# Side-chain replacements in an antibody Fv modelled against a DUF6504 protein

The target was a DUF6504 domain-containing protein from Candidatus Hakubella thermalkaliphila.

Target sequence: MGVALDLRRFVMGELIAENIEVTFEQRIGGKLPLAFRWRGEGYEIQKVLEVWEEHGLGKAPLRRPHWWQRRHRVHYIVKLEDGETYEIYWDRGSKKKDWTLLKRI

Starting Fv, with heavy (H:) and light (L:) chains each numbered sequentially: VH: EVQLVESGGGLVQPGGSLRLSCAASGFAFRYYSMSWVRQAPGKGLEWVANIEKDENKKYYLDSLKGRFTISRDNAKNSLYLQMNSLRAEDTAVYYCARPHIFNPHRLGPWGQGTLVTVSS VL: DIQMTQSPSSLSASVGDRVTITCRASQGDSDSFAWYQQKPGKAPKLLLYAASTLQSGVPSRFSGSGSGTDFTLTISSLQPEDFATYYCQQGSGGIITFGQGTKVEIK

The two are predicted to dock like this:
């Protein structure tokens, strides 16, 4: 069942919510993040611990949103070279495909 | 897990040639620079060569230019060192090392090394 | 070419001692500076980079300082697992240079 996953989604961390520049390997159906720059500093990703897809509506949705208006993010829990664990994501549905460093766990 | 496994070491006569290999696994090899570092028995570390990820830019210890060639095959996740005109002073354990993705001078992880002995 | 000279070449110390190793570069315009630890039969291990930044997992008794041509590694209270050979390392462009090493032995 998804109870353990639900509890992890409620775990409080340090919110960051900043854009980052990610180095990734393009794979069939996804991206493997390898490293990123944050606040001018470069960090290697030592390990990807978890990956999941989030589906939801973006900002103020239409009364009956079309399928292309749905938010589709791919989230990663990553361990960086500093020994700390972070959540990052990119938005598969956006044109820019920007990456976000969401929080430190 | 990141692994680097060197092979191809052995006994060779002065003036001979050897080709070392480093098999890489557990990471996206083609996105990293790669280095060779050697250590003569009982002596210190000596950097040998580096090869960049996207270009065939290659850097060598000055005294080894013309004798040693670093190369890579990204399809096979493999790093190579071709050693020609070998001399007794080339006797060493040769390590394969992975530089940091953003800082090519920061080395690690390392392999276990392969011994090259140049002797009559 | 840059030359790196470590001092001393070897030293004997007891558990609990404060140990200082120095490294002098022949030129002062390097792009990077690091310290490595190596135990017999093992590959080197990165201790510090950017002269003073501790690698993840390295105990806080290790510290580094210096800039330009003069760099120092300090172990504030030597532990049994710290008996090893230590190397400084400088990088400039595509070139890496190691110091000759400092062997730290048990007294």
């Amino acid at each position: 069942m998804g109870v353990a996953l639900d509890l992890r989604r409620f775990v409080m961390g340090e919110l960051i919510a900043e854009n980052i520049e990610v180095t990734f390997e393009q794979r069939i159906g996804g991206k493997l993040p390898l490293a990123f720059r944050w606040r001018g500093e470069g960090y290697e990703i030592q390990k990807v611990l978890e990956v999941w897809e989030e589906h939801g509506l973006g900002k103020a949705p239409l009364r009956r949103p079309h399928w292309w208006q749905r938010r589709h993010r791919v989230h990663y829990i990553v361990k960086l070279e500093d020994g700390e664990t972070y959540e990052i994501y990119w938005d598969r549905g956006s044109k820019k495909k920007d990456w976000t460093l969401l929080k430190r766990i | 897990e990141v692994q680097l496994v060197e092979s191809g070491g052995g006994l060779v006569q002065p003036g001979g040639s050897l080709r070392l290999s480093c098999a890489a696994s557990g990471f996206a090899f083609r996105y990293y620079s790669m280095s060779w570092v050697r250590q003569a028995p009982g002596k210190g570390l000596e950097w040998v060569a580096n090869i960049e990820k996207d270009e065939n830019k290659k850097y060598y210890l000055d005294s080894l230019k013309g004798r040693f060639t670093i190369s890579r095959d990204n399809a096979k996740n493999s790093l190579y060192l071709q050693m020609n005109s070998l001399r007794a002073e080339d006797t060493a354990v040769y390590y394969c090392a992975r530089p940091h993705i953003f800082n090519p001078h920061r080395l690690g992880p390392w392999g276990q090394g392969t011994l090259v002995t140049v002797s009559s | 070419d840059i030359q790196m000279t470590q001092s001393p070449s070897s030293l004997s110390a007891s558990v609990g001692d404060r140990v200082t190793i120095t490294c002098r570069a022949s030129q002062g315009d390097s792009d990077s500076f690091a310290w490595y630890q190596q135990k017999p039969g093992k590959a080197p291990k990165l201790l510090l980079y950017a002269a003073s930044t501790l690698q993840s997992g390295v105990p806080s008794r290790f510290s580094g300082s210096g800039s330009g041509t003069d760099f120092t590694l300090t172990i504030s209270s030597l532990q049994p697992e710290d008996f090893a050979t230590y190397y400084c390392q400088q990088g400039s462009g595509g070139i890496i240079t190691f110091g000759q090493g400092t062997k730290v032995e048990i007294k």

All structures and effects on binding described here came from computational prediction, and none was measured in a laboratory.

## The heavy-chain loops and the light-chain edge

Candidate 1 made three replacements in CDR-H3 of the starting design, which served as the template: H:Ile101 to Ala, H:Phe102 to Gly and H:Arg106 to Leu. H:Ile101 had packed against target Ala35 and Glu44, with a backbone hydrogen bond to the latter. H:Phe102 had covered target Ala35, Phe36, Arg37, Gly42 and Tyr43, and H:Arg106 had formed a salt bridge with target Glu81. Predicted binding was greatly reduced, and the complex could not be modelled reliably. Lost packing and lost charge pairing could both have contributed.

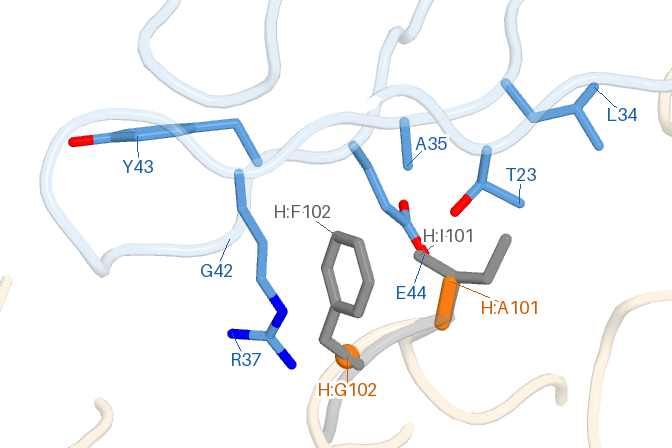
H:Phe102 to Gly and H:Ile101 to Ala are overlaid on the template's pose near target Ala35, Arg37 and Glu44, with old side chains gray, new ones orange and target residues blue. Dashes in these pictures mark polar contacts in a single prediction; the discussion ignores those that don't recur across predictions.

Candidate 2 combined H:Ile101 to Lys, beside target Ala35 and Glu44, with L:Ser56 to Tyr, where the CDR-L2 serine had rested on target Asp82. The pair was predicted to be strongly deleterious and gave no dependable binding geometry. Lysine may have been a poor substitute for compact hydrophobic packing, although the two effects were not separated.

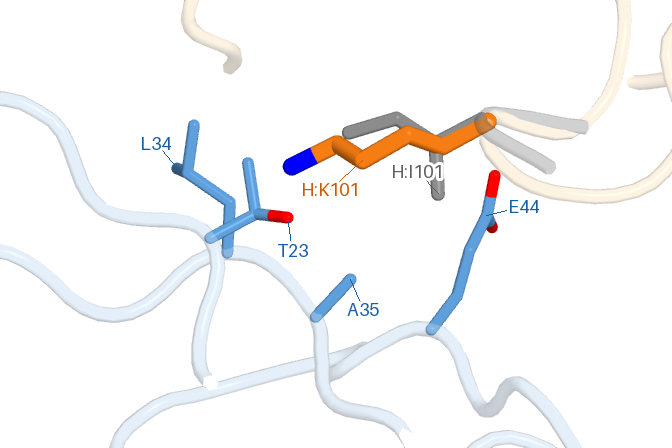
H:Ile101 to Lys is overlaid on the template's pose near target Leu34, Ala35 and Glu44.

Candidate 3 carried H:Tyr32 to Ser and L:Ser56 to Gly. The CDR-H1 tyrosine had only grazed target Leu34 and Glu44, while the serine had contacted target Asp82. The result was computed to be highly unfavorable, with the Fv's placement left uncertain. Both replacements removed side-chain volume, but these modest contacts did not readily explain so large a loss.

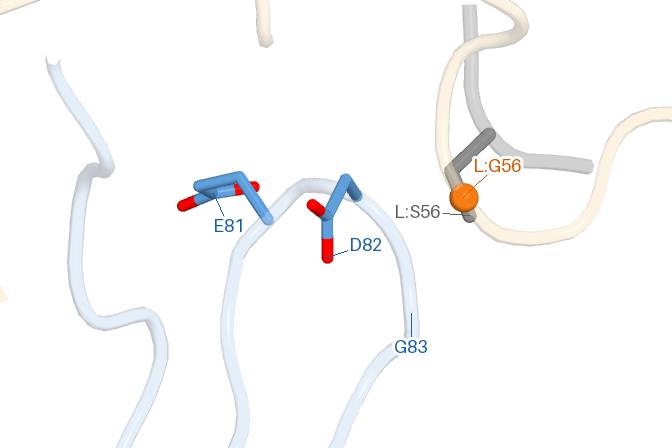
L:Ser56 to Gly is shown with target Glu81, Asp82 and Gly83.

Candidate 4 changed only H:Tyr32 to Trp, at the position in marginal contact with target Leu34 and Glu44. Predicted binding was improved, and this candidate became the template. The tryptophan packed against Leu34 and hydrogen-bonded to Glu44. Its indole probably suited this mixed surface by offering a broad nonpolar face to the leucine and an NH donor to the carboxylate.

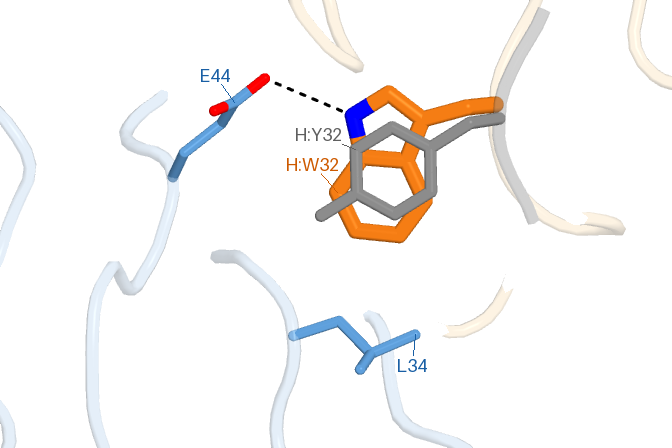
H:Tyr32 to Trp is shown with target Leu34 and Glu44.

## CDR-H1 and CDR-H3 on the target's strands

Candidate 5 comprised H:Tyr31 to Gln, H:Ile101 to Val and H:Phe102 to Asn. H:Tyr31 had lain against target Glu25 and Leu34, H:Ile101 against Ala35 and Glu44, and H:Phe102 across Ala35 to Arg37 and Gly42. The set was predicted to be severely deleterious, and no trustworthy complex emerged. Exchanging aromatic rings for amides while shortening the isoleucine probably removed too much packing surface.

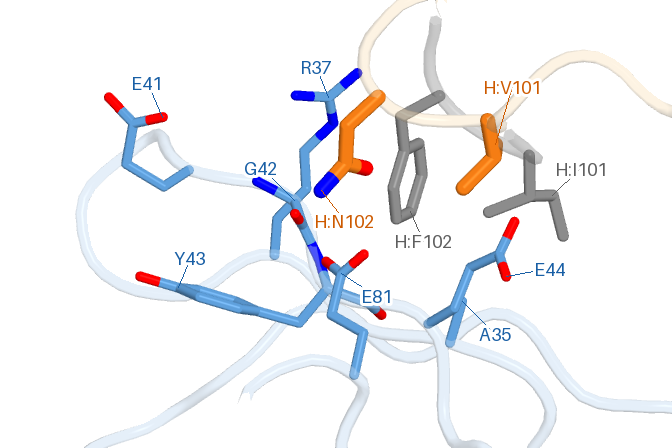
H:Phe102 to Asn and H:Ile101 to Val are overlaid on the template's pose near target Ala35, Arg37, Gly42 and Glu44.

Candidate 6 introduced H:Tyr31 to Phe, H:Phe102 to Leu and H:Arg106 to Lys. The original residues had engaged, respectively, the target's Glu25 and Leu34, its patch around Phe36, and its Glu81. Predicted binding was sharply reduced, without a well-defined orientation. Preserving aromaticity, hydrophobicity and charge at the respective positions was insufficient, suggesting that exact shape or hydrogen bonding mattered at one or more of them.

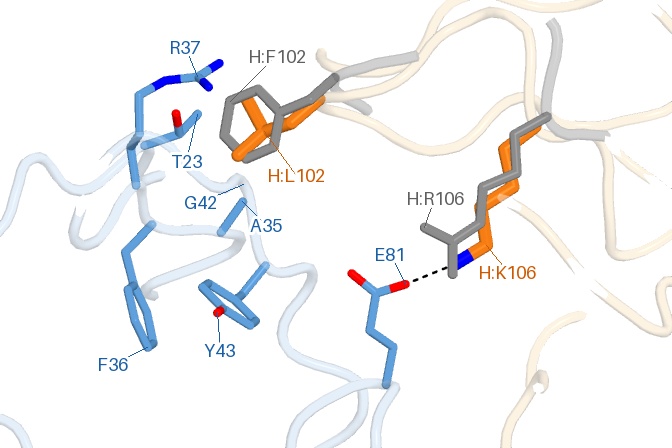
H:Phe102 to Leu and H:Arg106 to Lys are shown with target Ala35, Phe36, Arg37 and Glu81.

Candidate 7 consisted of H:Tyr31 to Ile alone, replacing the ring that lay on target Glu25 and Leu34. It was computed to be very unfavorable, and the Fv could not be positioned with confidence. This isolated position 31 as sensitive. A short, branched side chain probably could not span both target residues as tyrosine had.

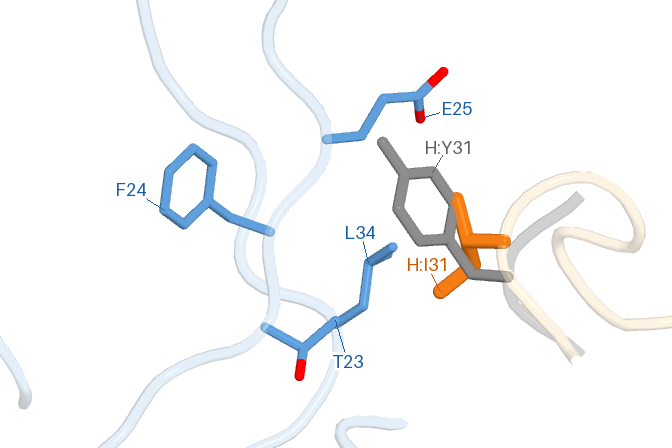
H:Tyr31 to Ile is shown with target Thr23, Phe24, Glu25 and Leu34.

Candidate 8 joined H:Ala28 to Tyr, H:Tyr31 to Phe and H:Ile101 to Tyr. H:Ala28 and H:Tyr31 had both touched target Leu34, the tyrosine also reaching Glu25, while H:Ile101 had met Ala35 and Glu44. Predicted binding was much reduced, and the binding mode was unresolved. The bulky rings at 28 and 101 may have crowded the interface, though loss of the hydroxyl at 31 could also have mattered.

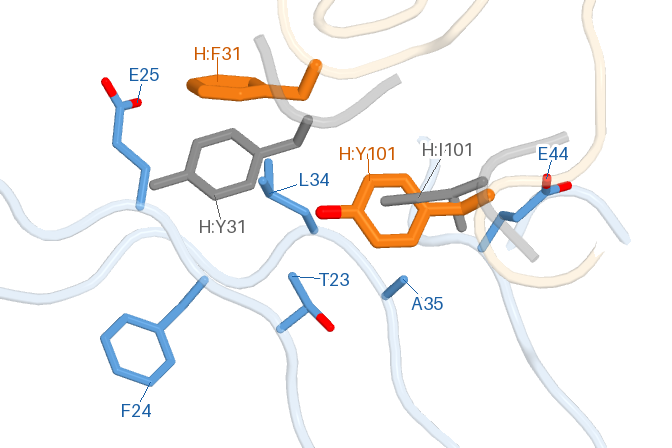
H:Ile101 to Tyr and H:Tyr31 to Phe are shown with target Glu25, Leu34, Ala35 and Glu44.

Candidate 9 contained H:His100 to Leu, H:Phe102 to Gln and L:Ile95 to Pro. The histidine had packed against target Glu44 and Glu81 and hydrogen-bonded to Glu81. The phenylalanine had covered the patch around target Phe36, and the CDR-L3 isoleucine had made no persistent target contact. The combination was predicted to be strongly deleterious and yielded no reliable arrangement. Possible causes included a nonpolar leucine between carboxylates, the missing ring and a proline-altered loop.

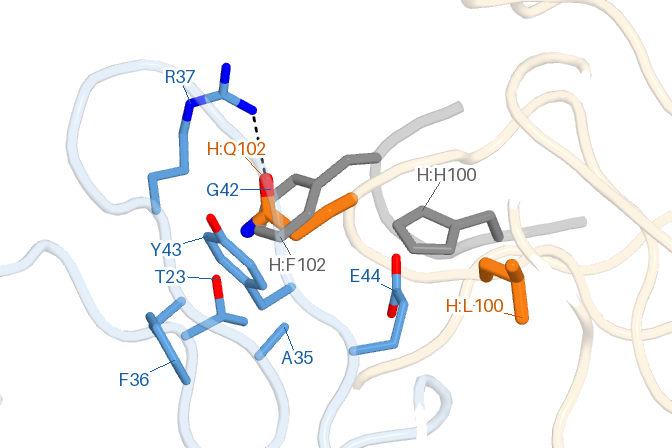
H:Phe102 to Gln and H:His100 to Leu are shown with target Ala35, Phe36, Arg37 and Glu44.

Candidate 10 made the single replacement H:Ile101 to Arg, where the isoleucine had packed on target Ala35 and Glu44 and made a backbone hydrogen bond to Glu44. It was computed to be highly unfavorable, again leaving the complex ill-defined. The nearby acid did not make a positive charge useful. Together with the Ala, Lys, Val and Tyr candidates, all of which carried other replacements, this suggested a close fit around isoleucine.

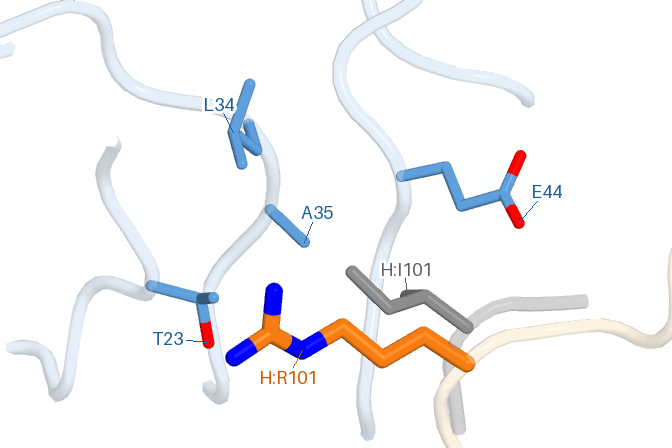
H:Ile101 to Arg is overlaid on the template's pose near target Leu34, Ala35 and Glu44.

## The acidic margins and the patch around target Phe36

Candidate 11 paired H:Ala28 to Ser with L:Ser56 to Phe. The alanine had touched target Leu34, and the serine had contacted target Asp82 and hydrogen-bonded to the Glu81 backbone. The pair was predicted to be beneficial and was carried forward in the new template. H:Ser28 kept the Leu34 contact and added a hydrogen bond to target Glu25. L:Phe56 gave up the backbone bond but packed on target Asp82 and Gly83, where glycine's lack of a side chain may have let the ring approach closely. Either replacement could have supplied the gain. The similar tyrosine in candidate 2 had been accompanied by H:Lys101, so that result did not rule out a ring here.

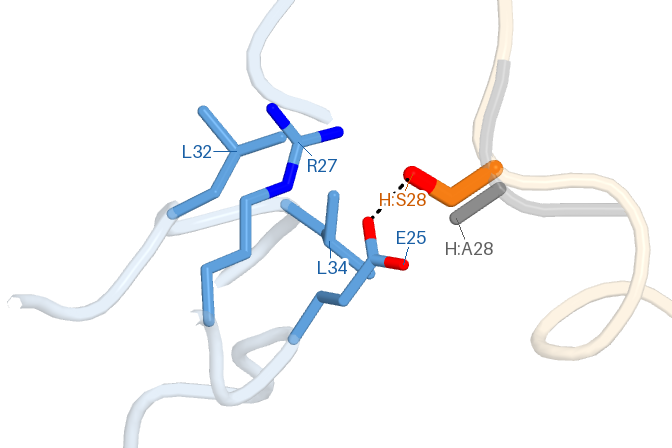
H:Ala28 to Ser is shown with target Glu25, Arg27, Leu32 and Leu34.

Candidate 12 changed H:Phe102 to Trp, enlarging the ring that lay on target Ala35, Phe36, Arg37 and Gly42. Predicted binding was greatly reduced. The tryptophan retained these contacts and also reached target Tyr43, so the contacts alone did not explain the loss. The larger indole may have strained the fit of the loop.

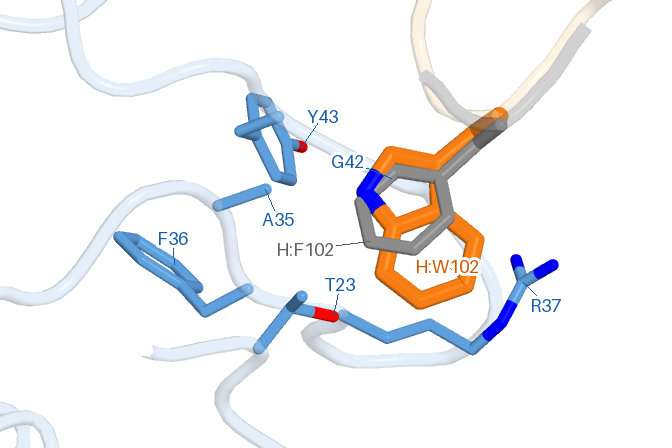
H:Phe102 to Trp is shown with target Ala35, Phe36, Arg37, Gly42 and Tyr43.

Candidate 13 made H:Arg106 to Leu on its own, at the salt bridge to target Glu81. This was predicted to be severely deleterious. The leucine made no lasting contact with the target, and a new contact between H:Phe102 and target Tyr43 did not compensate. The charge pair was therefore probably an important anchor. Whether lysine could supply it remained unclear, since candidate 6 had included other replacements.

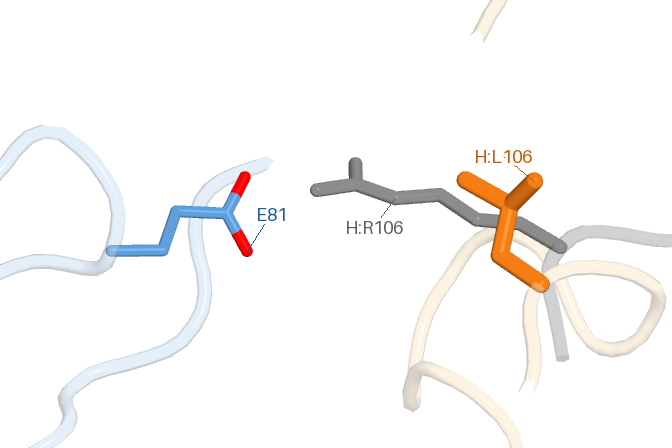
H:Arg106 to Leu is shown with target Glu81.

Candidate 14 combined H:Arg30 to Gly, H:Asp54 to Asn and H:Phe102 to Tyr. The arginine had brushed target Glu25, the CDR-H2 aspartate had made no stable target contact, and the phenylalanine had covered target Ala35 to Arg37 and Gly42. The set was computed to be favorable, and all three replacements entered the template. H:Tyr102 preserved the ring's packing and added hydrogen bonds to target Thr23 and the backbone of Ala35 and Phe36, whereas H:Gly30 and H:Asn54 made no consistent contact. A ring of the same size with an added hydroxyl offered a plausible explanation, but its contribution was not isolated.

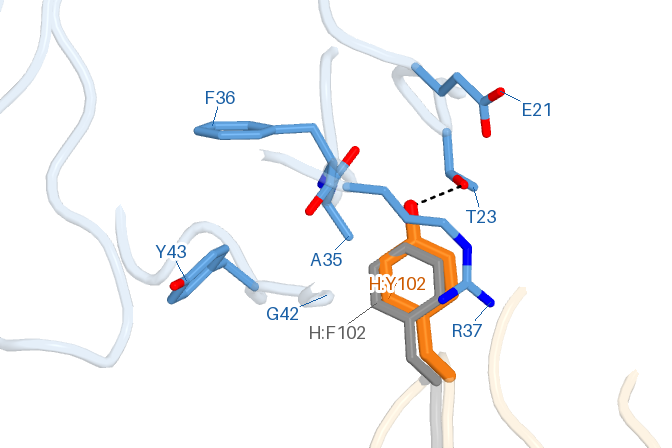
H:Phe102 to Tyr is shown with target Thr23, Ala35, Phe36, Arg37 and Gly42.

## The periphery and the CDR-H3 tip

Candidate 15 carried H:Glu55 to Ser in CDR-H2 and L:Tyr49 to Arg in the framework, where neither original residue had steadily engaged the target. Predicted binding was essentially unchanged, and the template was retained. H:Ser55 stayed out of contact, while L:Arg49 formed a salt bridge with target Glu41. If exposed to solvent, this pair may have gained little over the hydration of its separate charges.

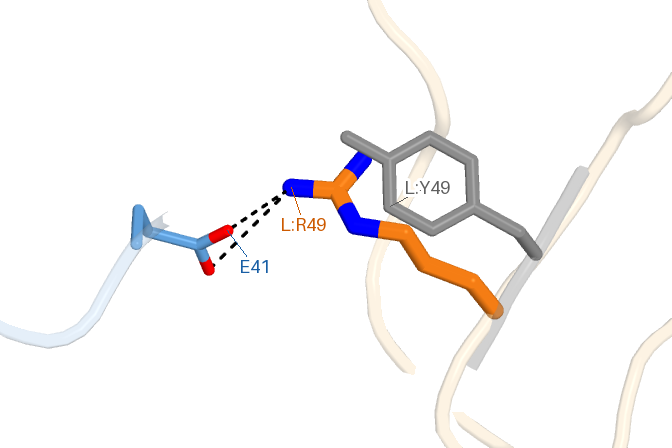
L:Tyr49 to Arg is shown with target Glu41.

Candidate 16 changed L:Ser32 to Asn at a CDR-L1 position with no regular target contact. The replacement was predicted to be neutral and was not adopted. The asparagine also remained clear of the target, consistent with a polar exchange outside the interface.

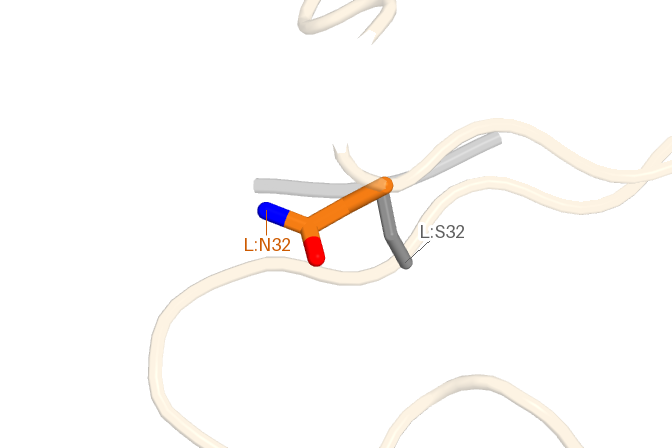
L:Ser32 to Asn is shown with no target residue close enough to be drawn.

Candidate 17 made H:Tyr102 to Trp. The tyrosine had packed on target Ala35 to Arg37 and Gly42 and hydrogen-bonded to Thr23 and the Ala35 and Phe36 backbone. The replacement was computed to be highly unfavorable. Tryptophan kept the packing, added contact and a backbone hydrogen bond with target Tyr43, and lost the tyrosine's hydrogen bonds. H:His100 also gained packing on target Glu81. Because tryptophan had fared poorly against phenylalanine too, ring size or shape probably mattered beyond the missing hydroxyl.

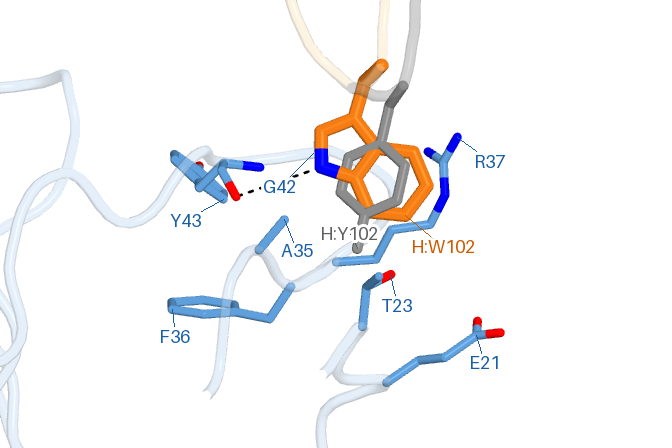
H:Tyr102 to Trp is shown with target Thr23, Ala35, Phe36, Arg37 and Tyr43.

## The overall interface

Candidate 14 was the best design, with a confidently modelled interface and predicted binding greatly improved over the start. It carried H:Ser28, H:Gly30, H:Trp32, H:Asn54, H:Tyr102 and L:Phe56.

Final sequence: VH: EVQLVESGGGLVQPGGSLRLSCAASGFSFGYWSMSWVRQAPGKGLEWVANIEKNENKKYYLDSLKGRFTISRDNAKNSLYLQMNSLRAEDTAVYYCARPHIYNPHRLGPWGQGTLVTVSS VL: DIQMTQSPSSLSASVGDRVTITCRASQGDSDSFAWYQQKPGKAPKLLLYAASTLQFGVPSRFSGSGSGTDFTLTISSLQPEDFATYYCQQGSGGIITFGQGTKVEIK

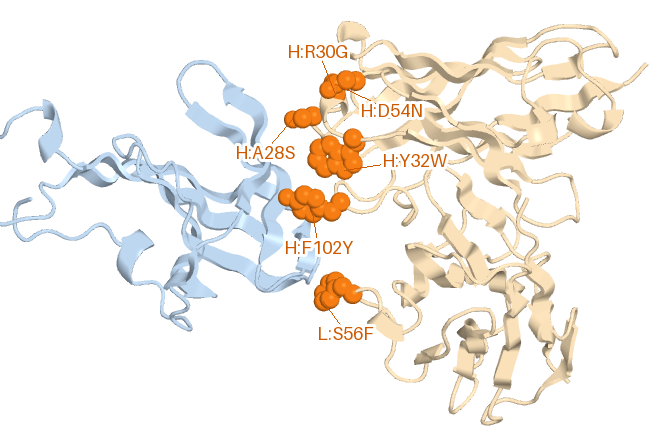
The final complex is shown with the target pale blue, the binder pale orange and the side chains that differ from the start as orange spheres.

The predictions favored close packing on the target's strands, supported by polar partners for its acidic residues. In CDR-H3, this meant isoleucine at H:101 against target Ala35 and Glu44, and a six-membered aromatic ring at H:102, with tyrosine adding hydrogen bonds. H:Arg98, which was never varied, paired with target Glu44, while H:His100 and H:Arg106 engaged target Glu81.

Around target Leu34, the preferred arrangement was tyrosine at H:31, tryptophan at H:32 and a small residue at H:28, where serine also bonded to Glu25. Phenylalanine at L:56 suited target Asp82 and Gly83, although its benefit, like those of H:Ser28 and H:Tyr102, was seen only in combination.

The clearest replacements to avoid, each predicted to be strongly deleterious alone, were isoleucine at H:31, arginine at H:101, tryptophan at H:102 and leucine at H:106. Smaller, nonaromatic residues at H:102 appeared only in unfavorable combinations, and the peripheral replacements in candidates 15 and 16 brought no computed advantage.